Engineer: The target is a Fis family transcriptional regulator from Colwelliaceae: MNKQDKKFEKELIKALTHCCEQFKPEVDGFEWLTHTLNFSNIQQSIRIICVFESNIQLSNAIDKDDLTRMSNALVDCLKQLGITIKKPTQHIIFDSEENCDASHQGNWQQRLSEQYS

The starting design is an antibody Fv, numbered sequentially along each chain: VH: EVKLVESGEGLVKPGGSLKLSCAASGFTFSLYLMSWVRQTPEKRLDWVAYIRRSGIFTYYADTVKGRFTISRDNARNTLYLQMSSLKSEDTAMYYCTRLEYYDIYLVFDVWGTGTTVTVSS VL: DIVMTQSQKFMSTSVGDRVSVTCKASQNIAENLAWYQQKSGQSPKVVIYSASTRYSGVPDRFTGSGSGTDFTLTISNVQSEDLAEYFCHQDYTLLFTFGGGTKLEIK

The two are predicted to dock like this:
Amino acid sequence: MNKQDKKFEKELIKALTHCCEQFKPEVDGFEWLTHTLNFSNIQQSIRIICVFESNIQLSNAIDKDDLTRMSNALVDCLKQLGITIKKPTQHIIFDSEENCDASHQGNWQQRLSEQYS
Amino acid sequence: EVKLVESGEGLVKPGGSLKLSCAASGFTFSLYLMSWVRQTPEKRLDWVAYIRRSGIFTYYADTVKGRFTISRDNARNTLYLQMSSLKSEDTAMYYCTRLEYYDIYLVFDVWGTGTTVTVSS
Amino acid sequence: DIVMTQSQKFMSTSVGDRVSVTCKASQNIAENLAWYQQKSGQSPKVVIYSASTRYSGVPDRFTGSGSGTDFTLTISNVQSEDLAEYFCHQDYTLLFTFGGGTKLEIK
């Protein structure tokens, strides 16, 4: 990873951290988020994985239209970094610790590499 | 100021029970994962348990599973550790800790001052 | 369980020196390693996470390195306030484990 890529990823993490801190008090069940990307094609490859505590809370967030609001906020955050997302459902992913516990024994390194990269 | 203060220290016989409390202040308690970590007389640090924001999902070290129960009261900003079937190897300083994600990494980013549990016959 | 080994229990140093504390994992833990500092009579506090990322407020003289199984905390230009016990910790699995600690002393 070259110097420019490292600098860009630092700014990305900073922007995503601001979004994360905004969501934590506003979206019941939301816990944290992370990203994956390929520097050879950032626009097409970027994924933001938003992690909820439980599947019940995730279902409730759908019912309250919270996922749409989170997607819109994340799209706006990425836009400020020069990343334009045309189809948010391909880039903004919602998951849960409950799912990771069930399928990957809570190992997010493994789950992210197997499912989202 | 972010602060965690433990209480409930005690001297207990093997097989006994004890409940620890931790009062949190200076942050929005309900937004954070919480944990107990203990330090033995030999200065070894052992993770004990952690609990997610809602209090529904709990995780335990194998050495305490079935004997200890972590819980939280978000309305009172308080973390608990109910200990039962205590053994001499449970003798330690018990720290209340805040657990937070920094990206994918889980970090004990705030520690309390600790409370002592002694188990001896 | 993932066993975290700090082979040196004690290390002697002098103010101004450069010192390295090592930690070895029993299996590959990628970069899921943190370093905690505990001064006498105090609670531990995090200084490094993600193997090499300094926690907020930690001086530049603290650097972390390594990945996989072998990790190092290096303190350059050691100050008297850096004299403490240092513990490594893995968060690769939900069964968190700490190293046995390395106590840094003045010779």

How does it sit?

Analyst: Every structure and outcome here is a computed prediction, not an assay result. In CDR-H3, VH Y101 and I104 lie against target W32, and VH D103 hydrogen-bonds to target T34. In CDR-H2, VH R52 forms salt bridges with target E31 and E97. VL N32 and Y92 meet target Q109.

Engineer: Could VH D103G, in CDR-H3, give a tighter hold?

Analyst: No, the predicted hold is far looser. The aspartate hydrogen-bonds to T34 on a target strand, while the glycine variant has no reliable pose. Losing that bond and making the loop more flexible may both contribute.

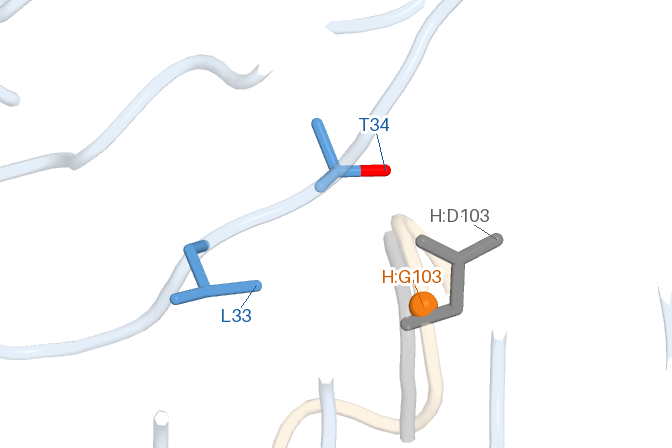
VH D103G near target L33 and T34, with the old side chain gray, the new one orange and target residues blue. Only one of the repeated predictions is pictured each time, with dashes for its possible hydrogen bonds; a bond that most other predictions lack is treated as absent in the text.

Engineer: Which direction does affinity move with VH I104P, next door?

Analyst: Sharply downward, in the prediction. Isoleucine rests against target W32, W108 and Q109; with proline, no dependable pose emerges. Proline probably fills that largely aromatic patch poorly and constrains the loop's backbone.

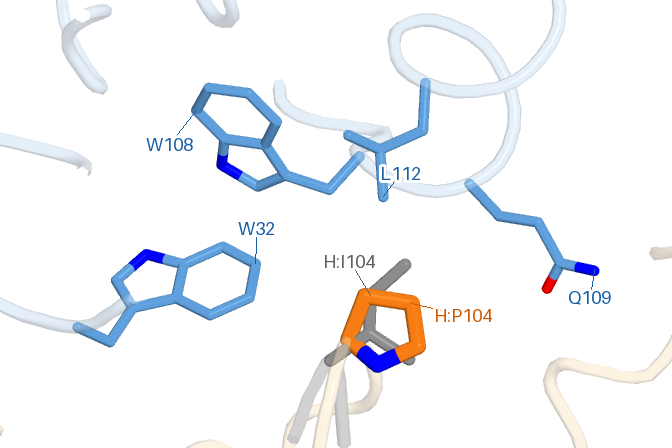
VH I104P near target W32, W108, Q109 and L112.

Engineer: I only have budget for improvements. Does VH R53T in CDR-H2, with VL T93N in CDR-L3, qualify?

Analyst: It qualifies; predicted binding goes up, and this variant becomes the template. The arginine reaches the backbone of target K24 and F30. Threonine instead nestles against target E31, hydrogen-bonding through both side chain and backbone. VL 93 has no lasting contact either way. The close fit to E31 is a plausible cause, but the edits come together, so neither can take the credit.

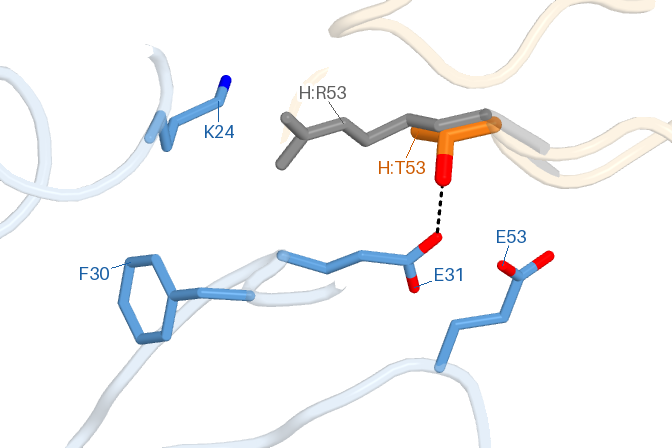
VH R53T near target K24, F30, E31 and E53.

Engineer: With VH I104P on this new template, does the binder attach better?

Analyst: No, it is predicted to attach far less well. Again a convincing pose disappears, along with isoleucine's contacts to target W32, W108 and Q109. The other edits do not rescue proline.

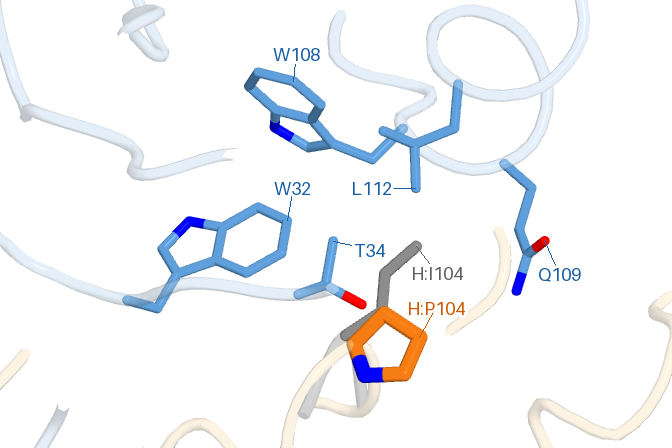
VH I104P, with the designs superimposed, near target W32, T34, W108, Q109 and L112.

Engineer: Does binding survive VH Y101K, in CDR-H3, intact?

Analyst: No, predicted binding weakens. Tyrosine lies against target W32 and hydrogen-bonds to it and to target E97. Lysine keeps only the packing, and VH T53 and S54 lose backbone bonds to the target. A flexible chain seems a poor substitute for a flat ring beside tryptophan.

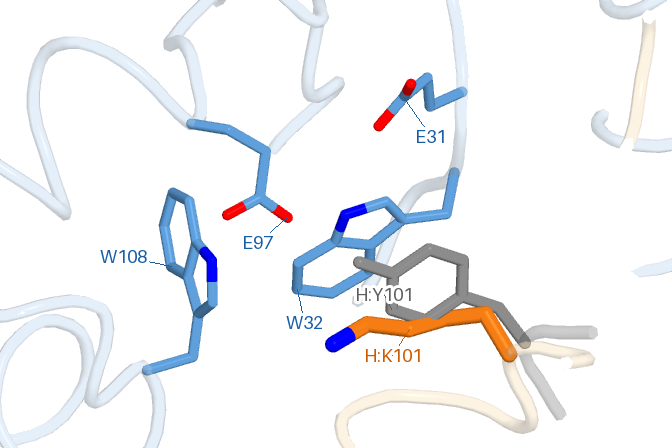
VH Y101K near target E31, W32, E97 and W108.

Engineer: Could VH R52I, in CDR-H2, tighten the hold?

Analyst: No, the modelled hold is much looser. Arginine's positive charge pairs with target E31 and E97, with target E53 alongside. Isoleucine finds no stable contact, and the binder sits differently. This acidic cluster appears to need a charged partner.

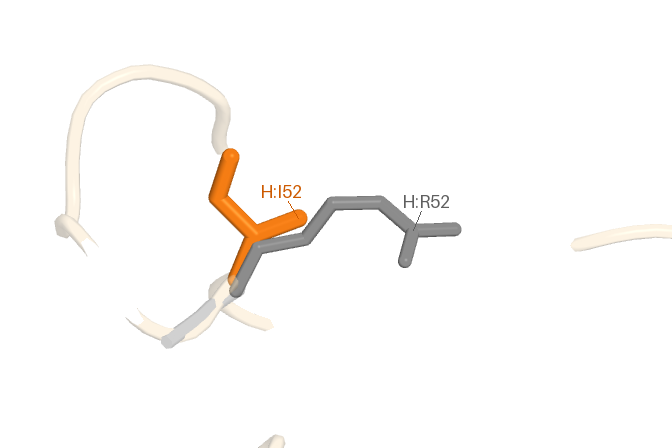
VH R52I, with the designs superimposed and no target residue near enough to draw.

Engineer: Which way does affinity go with VL L94I, in CDR-L3?

Analyst: Upward, as computed, so the edit joins the template. Leucine presses on G106 in the target, whereas isoleucine only grazes it. Elsewhere, VH R52 gains packing on target E31 and VH Y102 on target T17, while VH Y101 loses its bond to target E97. The benefit may come from slight resettling of the interface.

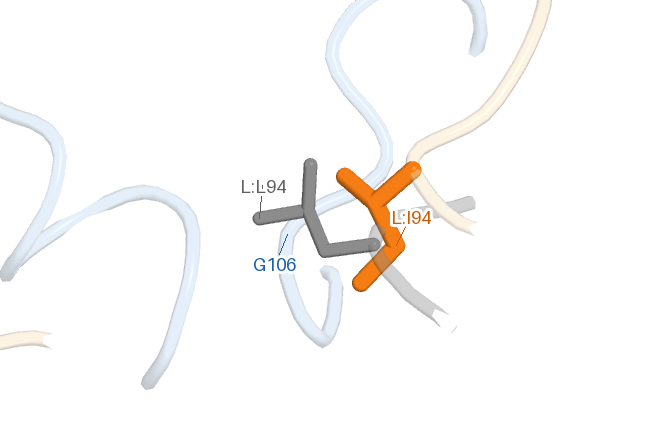
VL L94I near target G106.

Engineer: Does VL I94N, at the same position, earn a place in my budget?

Analyst: It does; predicted binding rises, and the template now carries asparagine. The faint contact with target G106 goes, and VL E31 gains a salt bridge to target K6. A polar residue may suit a position that buries so little, though its own contacts do not explain the gain.

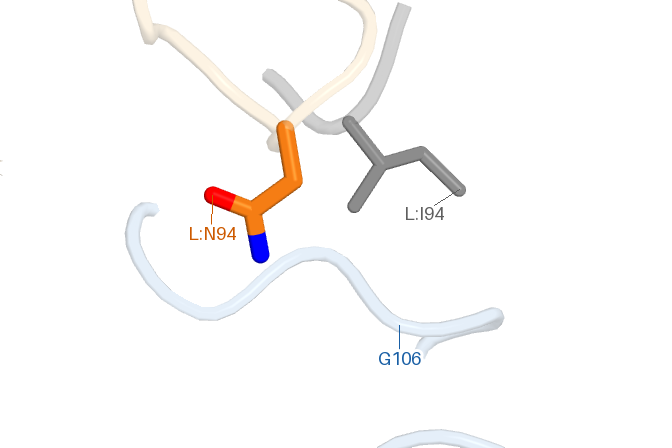
VL I94N near target G106.

Engineer: Does the binder attach better after VH D103S with VL F96W, in CDR-L3?

Analyst: No, far less well in the model. In this template the aspartate lies against target I13 and T34 and hydrogen-bonds to T34 and H35, including the H35 backbone. Serine keeps just the T34 bond. Neither VL 96 residue contacts the target consistently. The thinner bond network would fit the glycine result, but the bulkier tryptophan could also be responsible.

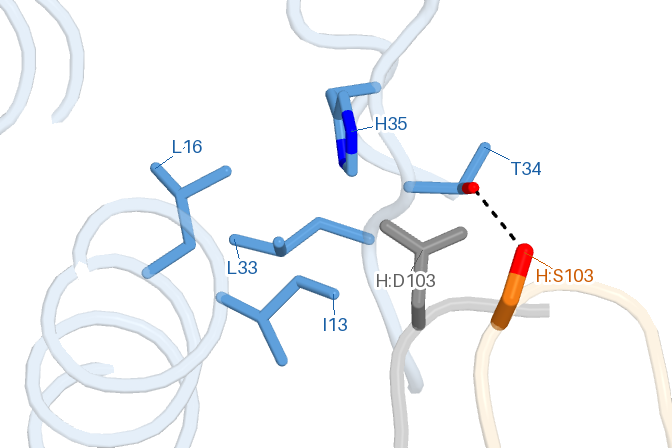
VH D103S near target I13, L16, L33, T34 and H35.

Engineer: Does binding come through VH E100Q, in CDR-H3, intact?

Analyst: Yes, predicted binding is about the same, and the template keeps glutamate. Glutamate forms a salt bridge with target K24 but sits near the like charge of target E21. Neutral glutamine hydrogen-bonds to both. Giving up an attraction and a repulsion together may roughly cancel out.

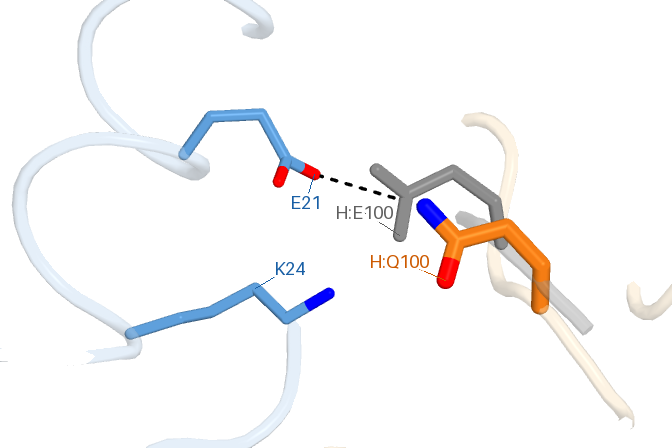
VH E100Q near target E21 and K24.

Engineer: Could VH Y101V with VH I104K give a firmer grip?

Analyst: No, the expected grip is much weaker. Valine still meets target W32, as tyrosine does. Lysine only brushes target W32, T34, H35 and Q109, where isoleucine fits against W32 and Q109. The salt bridge from VL E31 to target K6 also goes. A smaller side chain and a new charge could each hurt beside tryptophan; this variant cannot separate them.

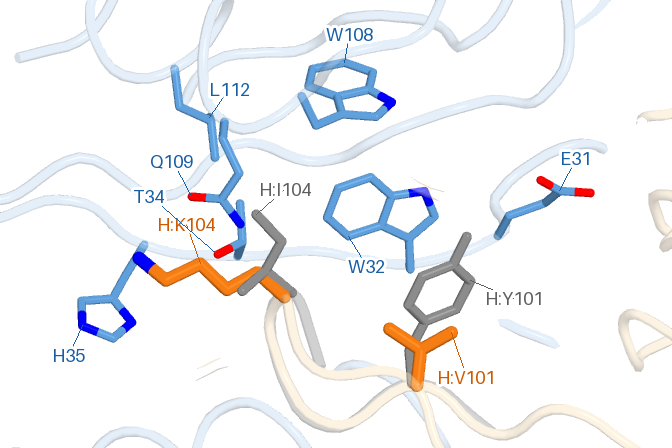
VH I104K and Y101V near target E31, W32, T34, H35, W108, Q109 and L112.

Engineer: Where does affinity move with VH T53R and VL N93T, restoring both starting residues?

Analyst: Far downward, in the prediction, and the pose shifts. Arginine still touches target E31, but trades threonine's hydrogen bonds there for one to the target F30 backbone. VL T93 skims target Q105, where asparagine has no regular partner. This supports keeping the earlier pair, still without showing which edit matters.

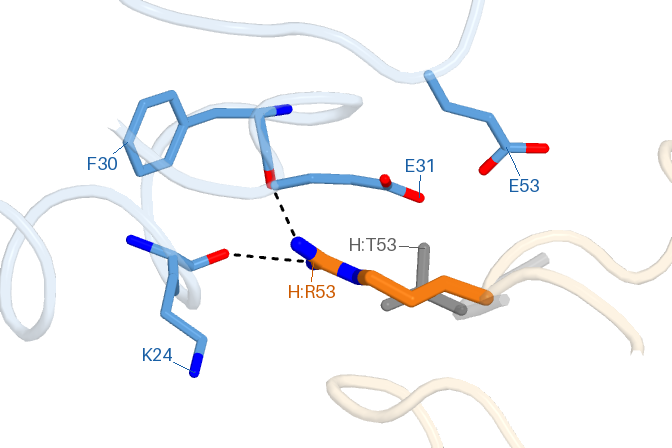
VH T53R near target K24, F30, E31 and E53.

Engineer: Is VH R52F with VH E100S worth my budget?

Analyst: No, computed binding drops steeply, and the binder adopts another pose. The salt bridges from VH 52 to target E31 and E97, and from VH 100 to target K24, all disappear. Phenylalanine only glances off target E9, and serine holds no contact. Losing arginine could be enough, judging by VH R52I, but serine's share is unknown.

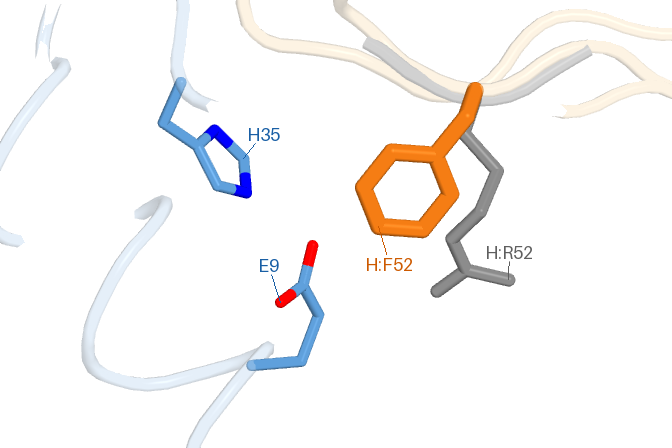
VH R52F, with the designs superimposed, near target E9 and H35.

Engineer: Does VH Y101L make the binder attach better?

Analyst: No, it is predicted to attach much less well. Leucine still lies against target W32, but VH Y102 loses its packing on target T17, and VH D103 on target I13 and T34. Hydrophobic contact alone seems insufficient; tyrosine's ring may also position the rest of the loop.

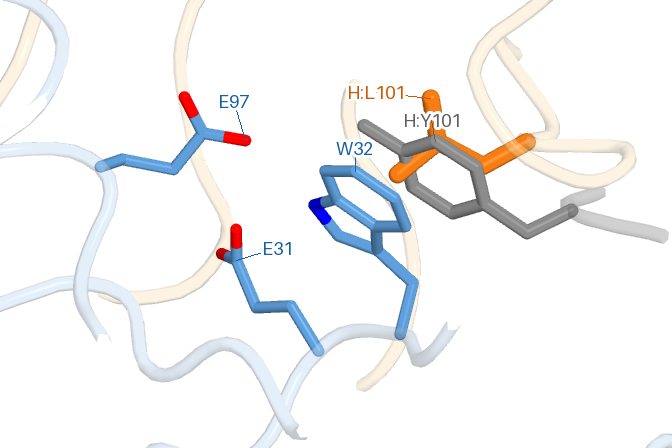
VH Y101L near target E31, W32 and E97.

Engineer: Which design is best overall?

Analyst: The one carrying VH R53T, VL T93N and VL L94N, predicted to bind far better than the start, with a confidently modelled interface: VH: EVKLVESGEGLVKPGGSLKLSCAASGFTFSLYLMSWVRQTPEKRLDWVAYIRTSGIFTYYADTVKGRFTISRDNARNTLYLQMSSLKSEDTAMYYCTRLEYYDIYLVFDVWGTGTTVTVSS VL: DIVMTQSQKFMSTSVGDRVSVTCKASQNIAENLAWYQQKSGQSPKVVIYSASTRYSGVPDRFTGSGSGTDFTLTISNVQSEDLAEYFCHQDYNNLFTFGGGTKLEIK

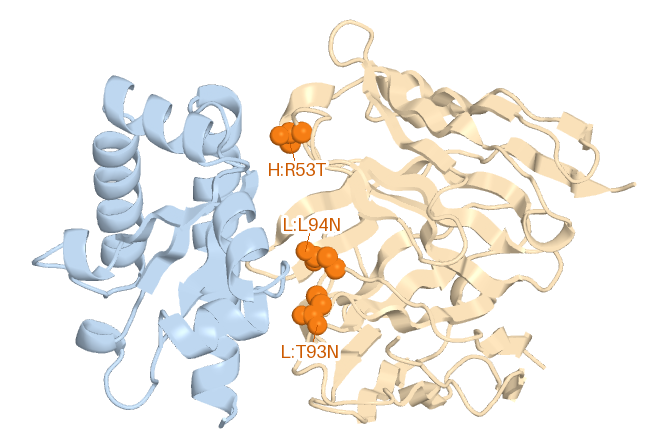
The final complex, with the target pale blue, the binder pale orange and side chains that differ from the start as orange spheres.

Engineer: What does this target want from a binder?

Analyst: The predictions favor arginine at VH 52 against the target's acidic E31 and E97, tyrosine at VH 101 and isoleucine at VH 104 around target W32, and aspartate at VH 103 bonding to target T34 and H35. They favor threonine at VH 53, beside target E31, together with asparagine at VL 93. VL 94 does best with asparagine and need not touch the target, while VH 100 accepts glutamate or glutamine. They argue against hydrophobic replacements at VH 52, lysine or leucine at VH 101, glycine at VH 103 and proline at VH 104.